User: What is the target, and where does the binder sit?

Expert: It is a lipoprotein from an unclassified Flavobacterium, possibly just one domain. A 92-residue minibinder pairs with one of its strands and touches neighbouring strands and a helix. All structures here are computed, so every effect on binding is a prediction, not a measurement.

User: Here is the target: MLIIGCHYHRANMVIKNETNRQICYSTLAKNADNKYYEIAAGGKINSHNQDSPIVRGCSDSFKIDINSYSDKLIYIAFYNTEEQQYVFKNIDSMLNTGKLKLMKYSKKELDNMNWVITYSEK

And the starting binder: GKSLVLTIEKKDDISLLSLKTKKGKTLAEYFVNENFLSMSFTLLDPDDVSEEEKQKVIEIAFDIQDLILDALAKGLGVEDIDFEKIDDLKFN

The two are predicted to dock like this:
């Protein structure tokens, strides 16, 4: 029997926080107008812990969908909790001032990393 | 079920919506303006939300997201959304 409805899963992507502080993250793609949009719910990751984004659909949604994004990349924004309310209003400004770190990955890069992303601050 | 509270706060051109327990514990947050919506879960720790409640909370959170996205697509503001629809939804 095929069951159709709203489902949620932890995506098959792991984000590890190797810093000594809590970080926030957002998972993004770019549309055809070169604007960022969220592709999963964001989250907070405590010091030396990990999280996987919550997705609607199936746990492999990112692997399935990445080639349909306009530039075929997944972006992950990392920022402090106090910056969360400004992220999507001012993403370029936050990048320029160092308040947000934006990482980008192709499917090939993620496959080579086994879909494990490590955030650190050296 | 356990009743959840949705609060709306506006600062400048951004609306902050917070999905909370009746005791005021934030479970999810939404940051909205005319051009975007961001949603994040803030507390899905087993100590804060039981396993039985987690699935319901996540479903409600995505239902809220869907209403906000629909309003944005129609050029409406968050203040125009009828959030009472969510209390009647078991799935979409």
């Amino acid at each position: 029997m095929l069951i159709i409805g709203c489902h949620y899963h932890r995506a098959n992507m792991v984000i590890k926080n190797e810093t000594n502080r809590q970080i926030c993250y957002s998972t993004l793609a770019k549309n055809a107008d070169n604007k960022y949009y969220e592709i999963a719910a964001g989250g907070k990751i405590n010091s030396h812990n990990q999280d996987s984004p919550i997705v609607r659909g199936c746990s492999d949604s990112f692997k399935i969908d990445i080639n349909s994004y306009s530039d075929k990349l997944i972006y992950i924004a990392f920022y402090n909790t106090e910056e969360q309310q400004y992220v999507f209003k001012n993403i370029d400004s936050m990048l320029n001032t160092g308040k947000l770190k934006l990482m980008k990955y192709s499917k090939k890069e993620l496959d080579n990393m086994n879909w494990v992303i490590t955030y650190s601050e050296k | 079920g356990k009743s959840l509270v949705l609060t709306i706060e506006k600062k400048d051109d951004i609306s902050l919506l917070s999905l909370k327990t009746k005791k005021g514990k934030t479970l999810a947050e939404y940051f909205v303006n005319e051009n975007f919506l961001s949603m994040s879960f803030t507390l899905l720790d087993p100590d804060d939300v039981s396993e039985e409640e987690k699935q319901k909370v996540i479903e409600i959170a995505f239902d809220i997201q869907d209403l906000i996205l629909d309003a944005l697509a129609k050029g409406l503001g968050v203040e125009d959304i009828d959030f009472e629809k969510i209390d009647d939804l078991k799935f979409n």

What happens with binder replacements leucine 37 to isoleucine, serine 38 to asparagine and phenylalanine 62 to glutamate?

Expert: This mutant ranks far below the start, our reference until something outranks it. Binder Ser38 originally hydrogen-bonds to target Glu38, while Phe62 rests against target Tyr8, Ile54 and Arg56. The mutant cannot be placed reliably, perhaps because glutamate suits that largely nonpolar patch poorly.

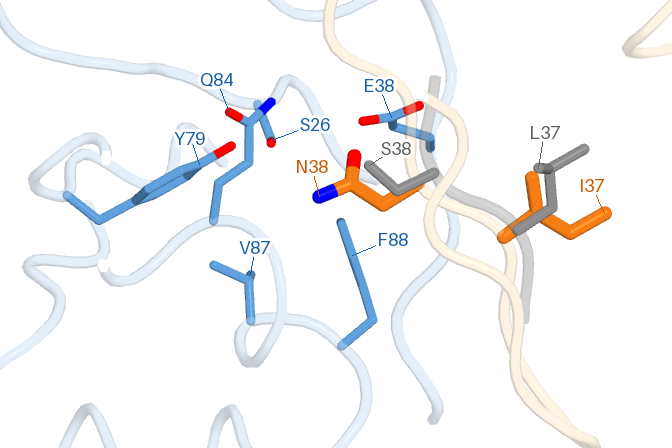
Replacements at binder 37 and 38 near target Glu38 and Phe88, with old side chains gray, new ones orange and target residues blue. In every panel, a dashed line is a polar contact in that particular model; some don't hold up in repeat predictions, and the text doesn't count them.

User: Serine 40 to aspartate, phenylalanine 41 to lysine and phenylalanine 62 to glutamine?

Expert: Predicted binding is greatly reduced, with no dependable pose. In the reference, Phe41 covers target Ala41 and Ile54, so losing both rings probably strips the interface of its hydrophobic centre.

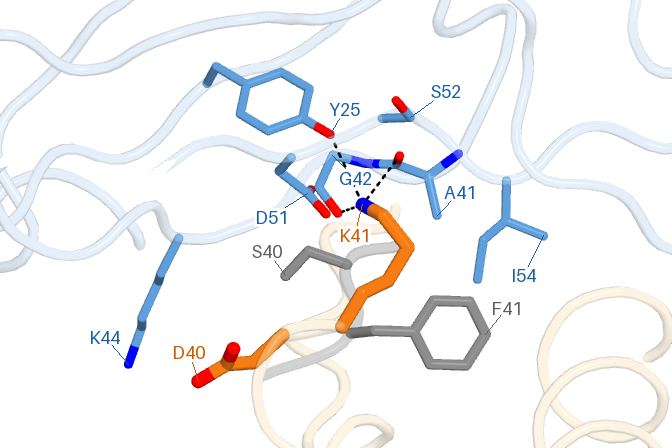
Replacements at binder 40 and 41 near target Ala41, Gly42 and Ile54.

User: Phenylalanine 31 to histidine, asparagine 33 to methionine and leucine 44 to phenylalanine?

Expert: It ranks lower, and its placement is uncertain. Binder Phe31 lies against target Gln84 and Gln85, while the other two only graze the target, making the ring replacement a plausible cause.

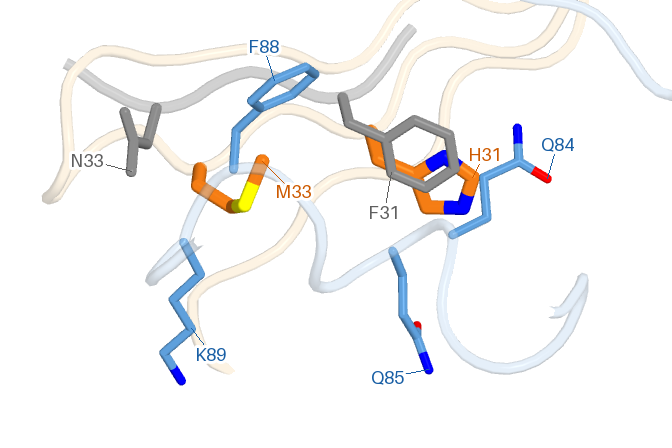
Replacements at binder 31 and 33 near target Gln84, Gln85 and Lys89.

User: Serine 38 to tyrosine, phenylalanine 41 to valine and phenylalanine 62 to aspartate?

Expert: By the model, it is far less likely to bind. No convincing complex forms, possibly because valine and aspartate cannot cover target Ile54 as the rings do.

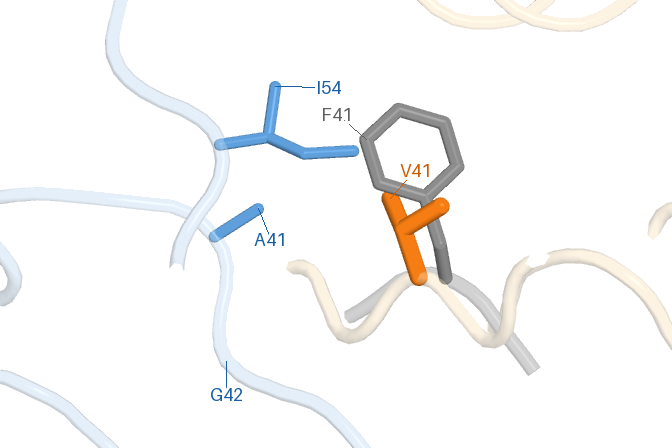
Phenylalanine 41 to valine near target Ala41, Gly42 and Ile54.

User: Glutamate 29 to serine, methionine 39 to glutamine and lysine 54 to arginine?

Expert: These are predicted to weaken binding, leaving the pose unresolved. Only Met39 has firm contacts beforehand, through backbone bonds and packing against target Ala41, where polar glutamine may fit less well.

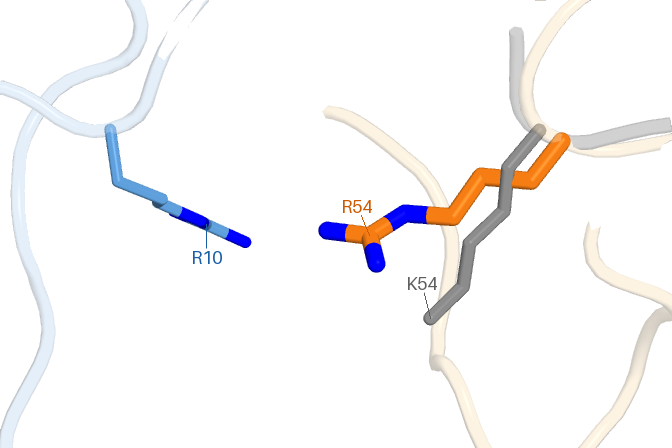
Lysine 54 to arginine near target Arg10.

User: Isoleucine 14 to histidine alone?

Expert: It ranks lower. Binder Ile14 leans on target Lys89, whereas histidine yields no trustworthy pose, suggesting that this strand position prefers an aliphatic side chain.

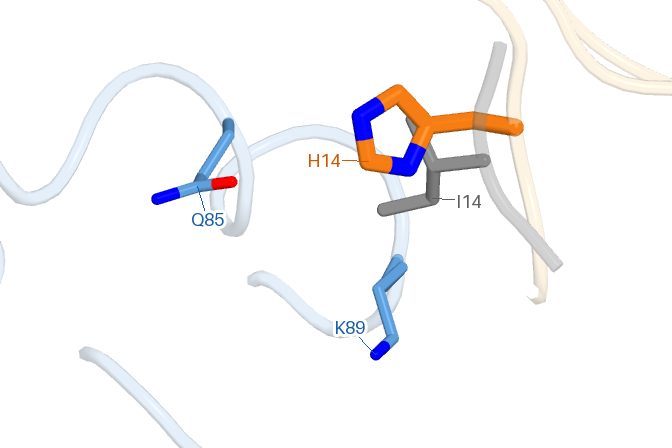
Isoleucine 14 to histidine near target Gln85 and Lys89.

User: Leucine 43 to glutamine?

Expert: Predicted binding is improved, and this becomes the reference. Leucine has no lasting contact, but glutamine touches target Lys44, Ile45 and Asn49 and hydrogen-bonds to the backbone of Asn46 and Gln50. Its amide seems to anchor the end of the paired strand. Binder Phe41 also gains a backbone bond to target Lys44, though some packing elsewhere is lost.

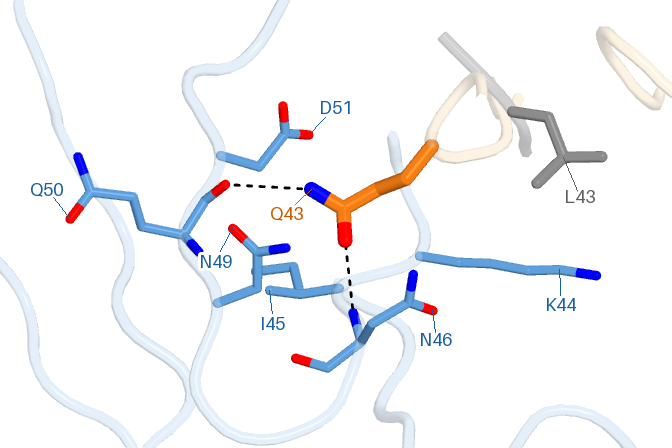
Leucine 43 to glutamine near target Asn46, Asn49 and Gln50.

User: Methionine 39 to phenylalanine, serine 40 to asparagine and aspartate 48 to glutamate?

Expert: The mutant ranks lower. Binder Asn40 loses serine's hydrogen bonds to target Gly43 and Gln84, Phe39 adds contact with target Ala41, and Glu48 stays clear. No single cause is isolated.

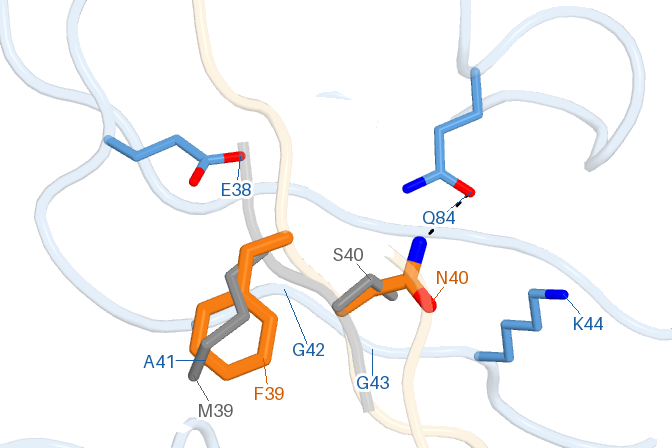
Replacements at binder 39 and 40 near target Ala41, Gly43 and Gln84.

User: Methionine 39 to glutamine, phenylalanine 41 to asparagine and aspartate 66 to leucine?

Expert: Predicted binding is sharply reduced, without a reliable pose. Likely costs are the ring over target Ala41 and Ile54, and binder Asp66's salt bridge to target Arg56.

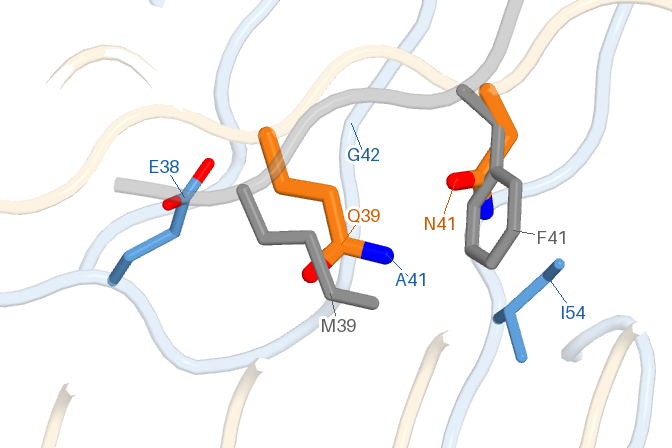
Replacements at binder 39 and 41 near target Ala41 and Ile54.

User: Isoleucine 14 to valine, serine 40 to isoleucine and leucine 44 to aspartate?

Expert: It ranks higher, and all three enter the reference. Binder Ile40 trades serine's hydrogen bonds for packing across target Gly42 and Gly43, so those bonds appear dispensable. Glycines leave room that a branched hydrophobic group may fill well. Binder Val14 only brushes the target and Asp44 stays clear, though either could contribute.

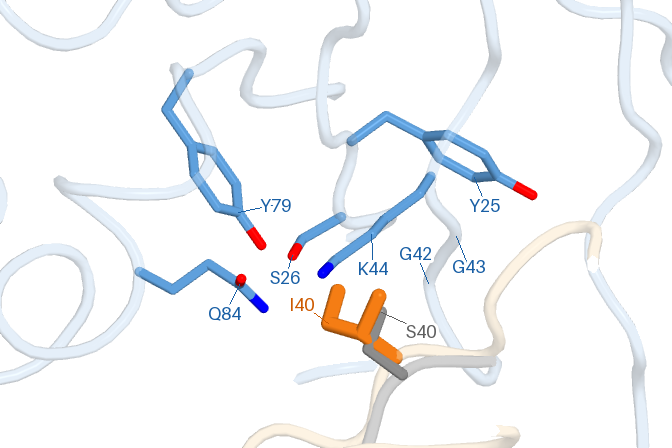
Serine 40 to isoleucine near target Gly42, Gly43 and Gln84.

User: Aspartate 13 to glycine, proline 46 to phenylalanine and aspartate 70 to glutamate?

Expert: The model makes binding less likely. Glycine removes a salt bridge to target Lys89, which may explain the drop; the other two positions have no stable contact before or after.

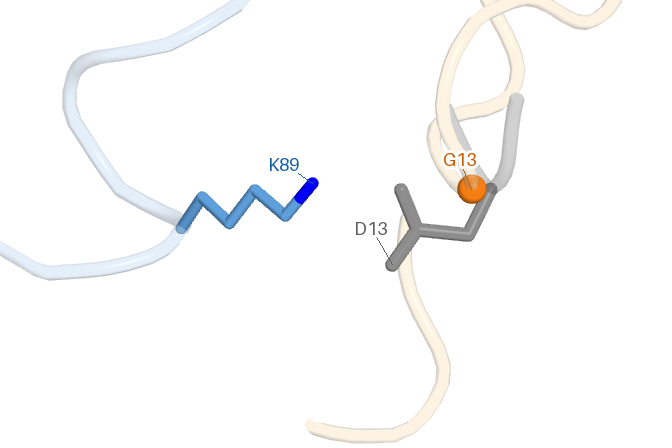
Aspartate 13 to glycine near target Lys89.

User: Serine 38 to threonine, isoleucine 58 to alanine and leucine 76 to lysine?

Expert: This ranks lower. Binder Thr38 keeps serine's contacts and Lys76 makes none, but Ala58 no longer reaches target Ile54, and Phe41 loses contacts too. The smaller side chain probably loosens the hydrophobic cluster.

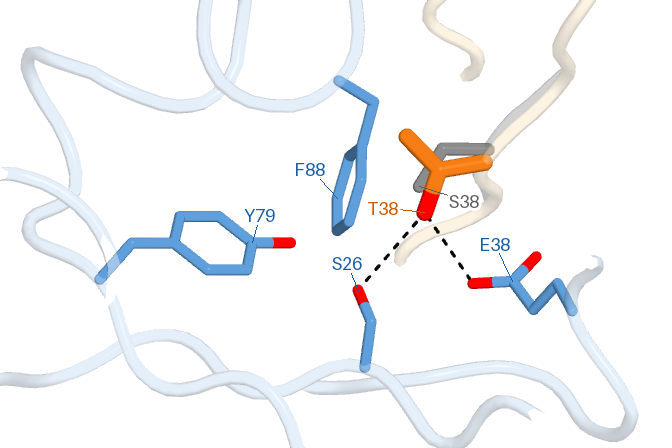
Serine 38 to threonine near target Glu38 and Phe88.

User: Methionine 39 to isoleucine?

Expert: Predicted binding is essentially unchanged, so methionine stays. Isoleucine adds packing against target Ala41 and keeps the backbone bonds to Glu38 and Gly42, which may matter more here.

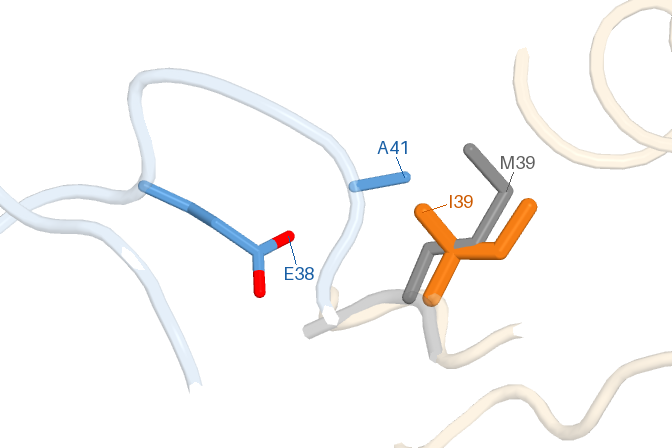
Methionine 39 to isoleucine near target Glu38 and Ala41.

User: That same replacement, with proline 46 to phenylalanine and aspartate 80 to glutamate?

Expert: It ranks far lower. Since Ile39 alone is neutral, suspicion falls on the added loop replacements. Neither position engages the target, so contacts do not explain this.

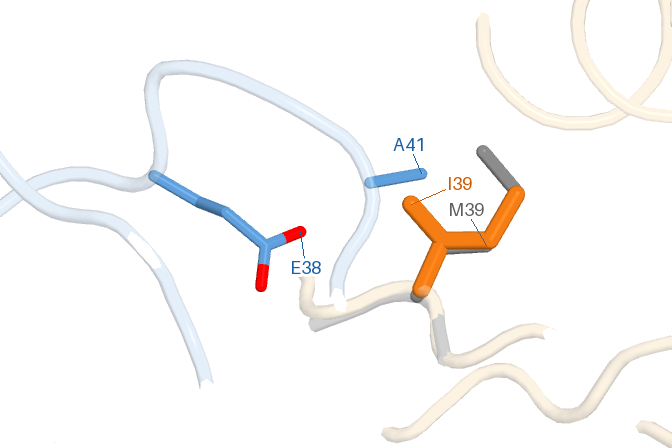
Methionine 39 to isoleucine in this mutant, beside target Glu38 and Ala41.

User: Phenylalanine 31 to histidine, glutamate 59 to arginine and phenylalanine 62 to leucine?

Expert: Together they are predicted to weaken binding. Binder His31 gains a hydrogen bond to target Gln84 and Arg59 still touches target Tyr8, but Leu62 misses target Ile54, and Ser38 releases target Glu38. Leucine may be too small to replace the ring.

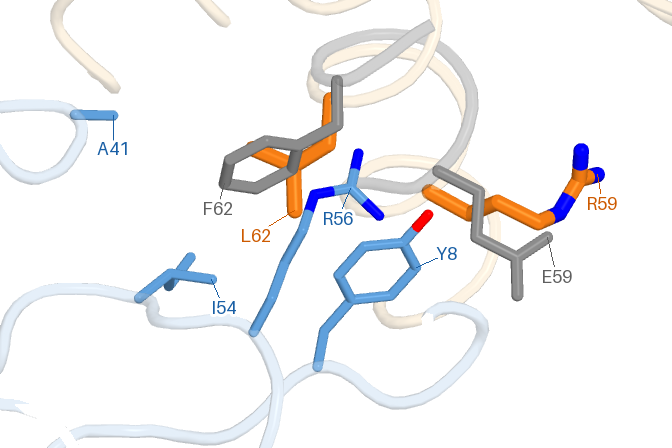
Replacements at binder 59 and 62 near target Tyr8, Ile54 and Arg56.

User: Tyrosine 30 to leucine, asparagine 33 to threonine and aspartate 47 to glutamate?

Expert: This mutant is more likely to bind, by the model, and becomes the reference. None of the new residues holds a target contact, so the benefit may be indirect. Binder Phe36 now meets target Tyr36, and Gln43 shifts its packing from target Lys44 to Asn46.

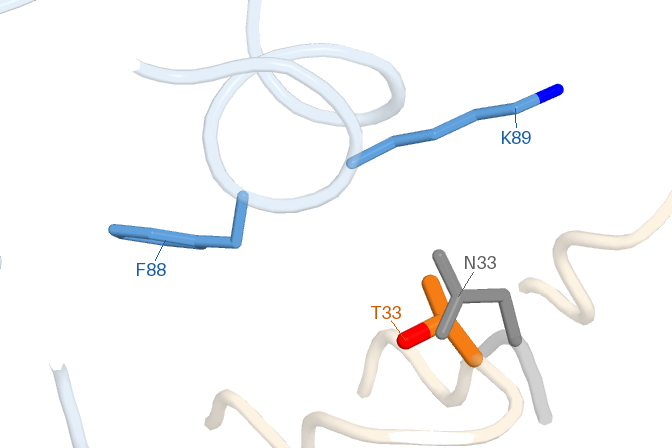
Asparagine 33 to threonine near target Phe88 and Lys89.

User: Lysine 11 to alanine, phenylalanine 31 to methionine and isoleucine 40 to proline?

Expert: It ranks far lower, with no credible pose. Binder Ile40 sits against target Gly42, Gly43, Lys44 and Gln84; proline, rigid and lacking a backbone NH, probably distorts the paired strand. Losing Phe31's ring may add to the cost.

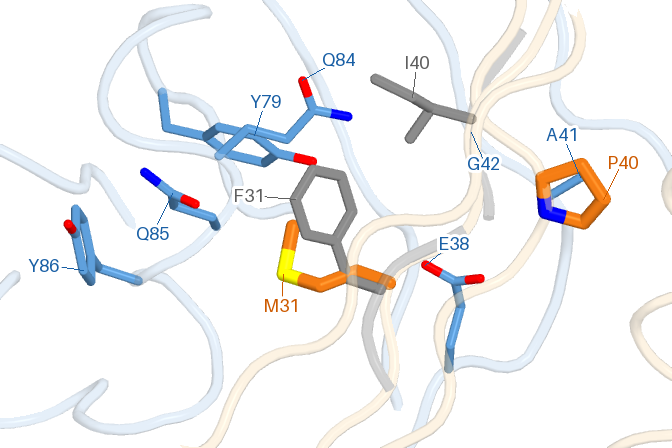
Replacements at binder 31 and 40 near target Gly42, Gln84 and Gln85.

User: Which design ranks highest overall?

Expert: The one combining Val14, Leu30, Thr33, Ile40, Gln43, Asp44 and Glu47. It ranks far above the start, with a confidently predicted interface: GKSLVLTIEKKDDVSLLSLKTKKGKTLAELFVTENFLSMIFTQDDPEDVSEEEKQKVIEIAFDIQDLILDALAKGLGVEDIDFEKIDDLKFN

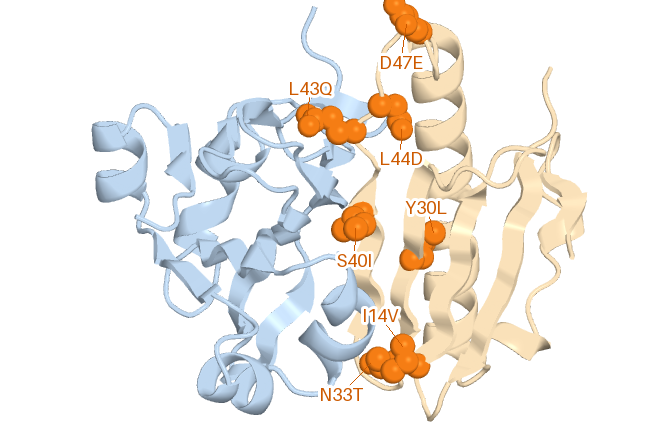
The final complex, with the target pale blue, the binder pale orange and side chains differing from the start as orange spheres.

User: What does this target want from a binder?

Expert: The predictions favor a strand whose backbone, at positions 39 and 41, bonds to target Glu38, Gly42 and Lys44. Along it, they favor a small hydroxyl group at 38, isoleucine at 40 over the target's glycines, and glutamine at 43, the only gain traced to a single replacement.

Bulky hydrophobic binder residues Phe41, Ile58 and Phe62 surround target Ile54, while Phe31 and Phe36 meet the target's helix. Acidic binder residues Asp13, Glu29 and Asp66 pair with target Lys89, Lys44 and Arg56, respectively.

The predictions disfavor histidine at binder 14 and, judging from combined replacements, smaller or polar residues at 41 and 62, alanine at 58, proline at 40, phenylalanine at 46, and loss of the acids at 13 and 66.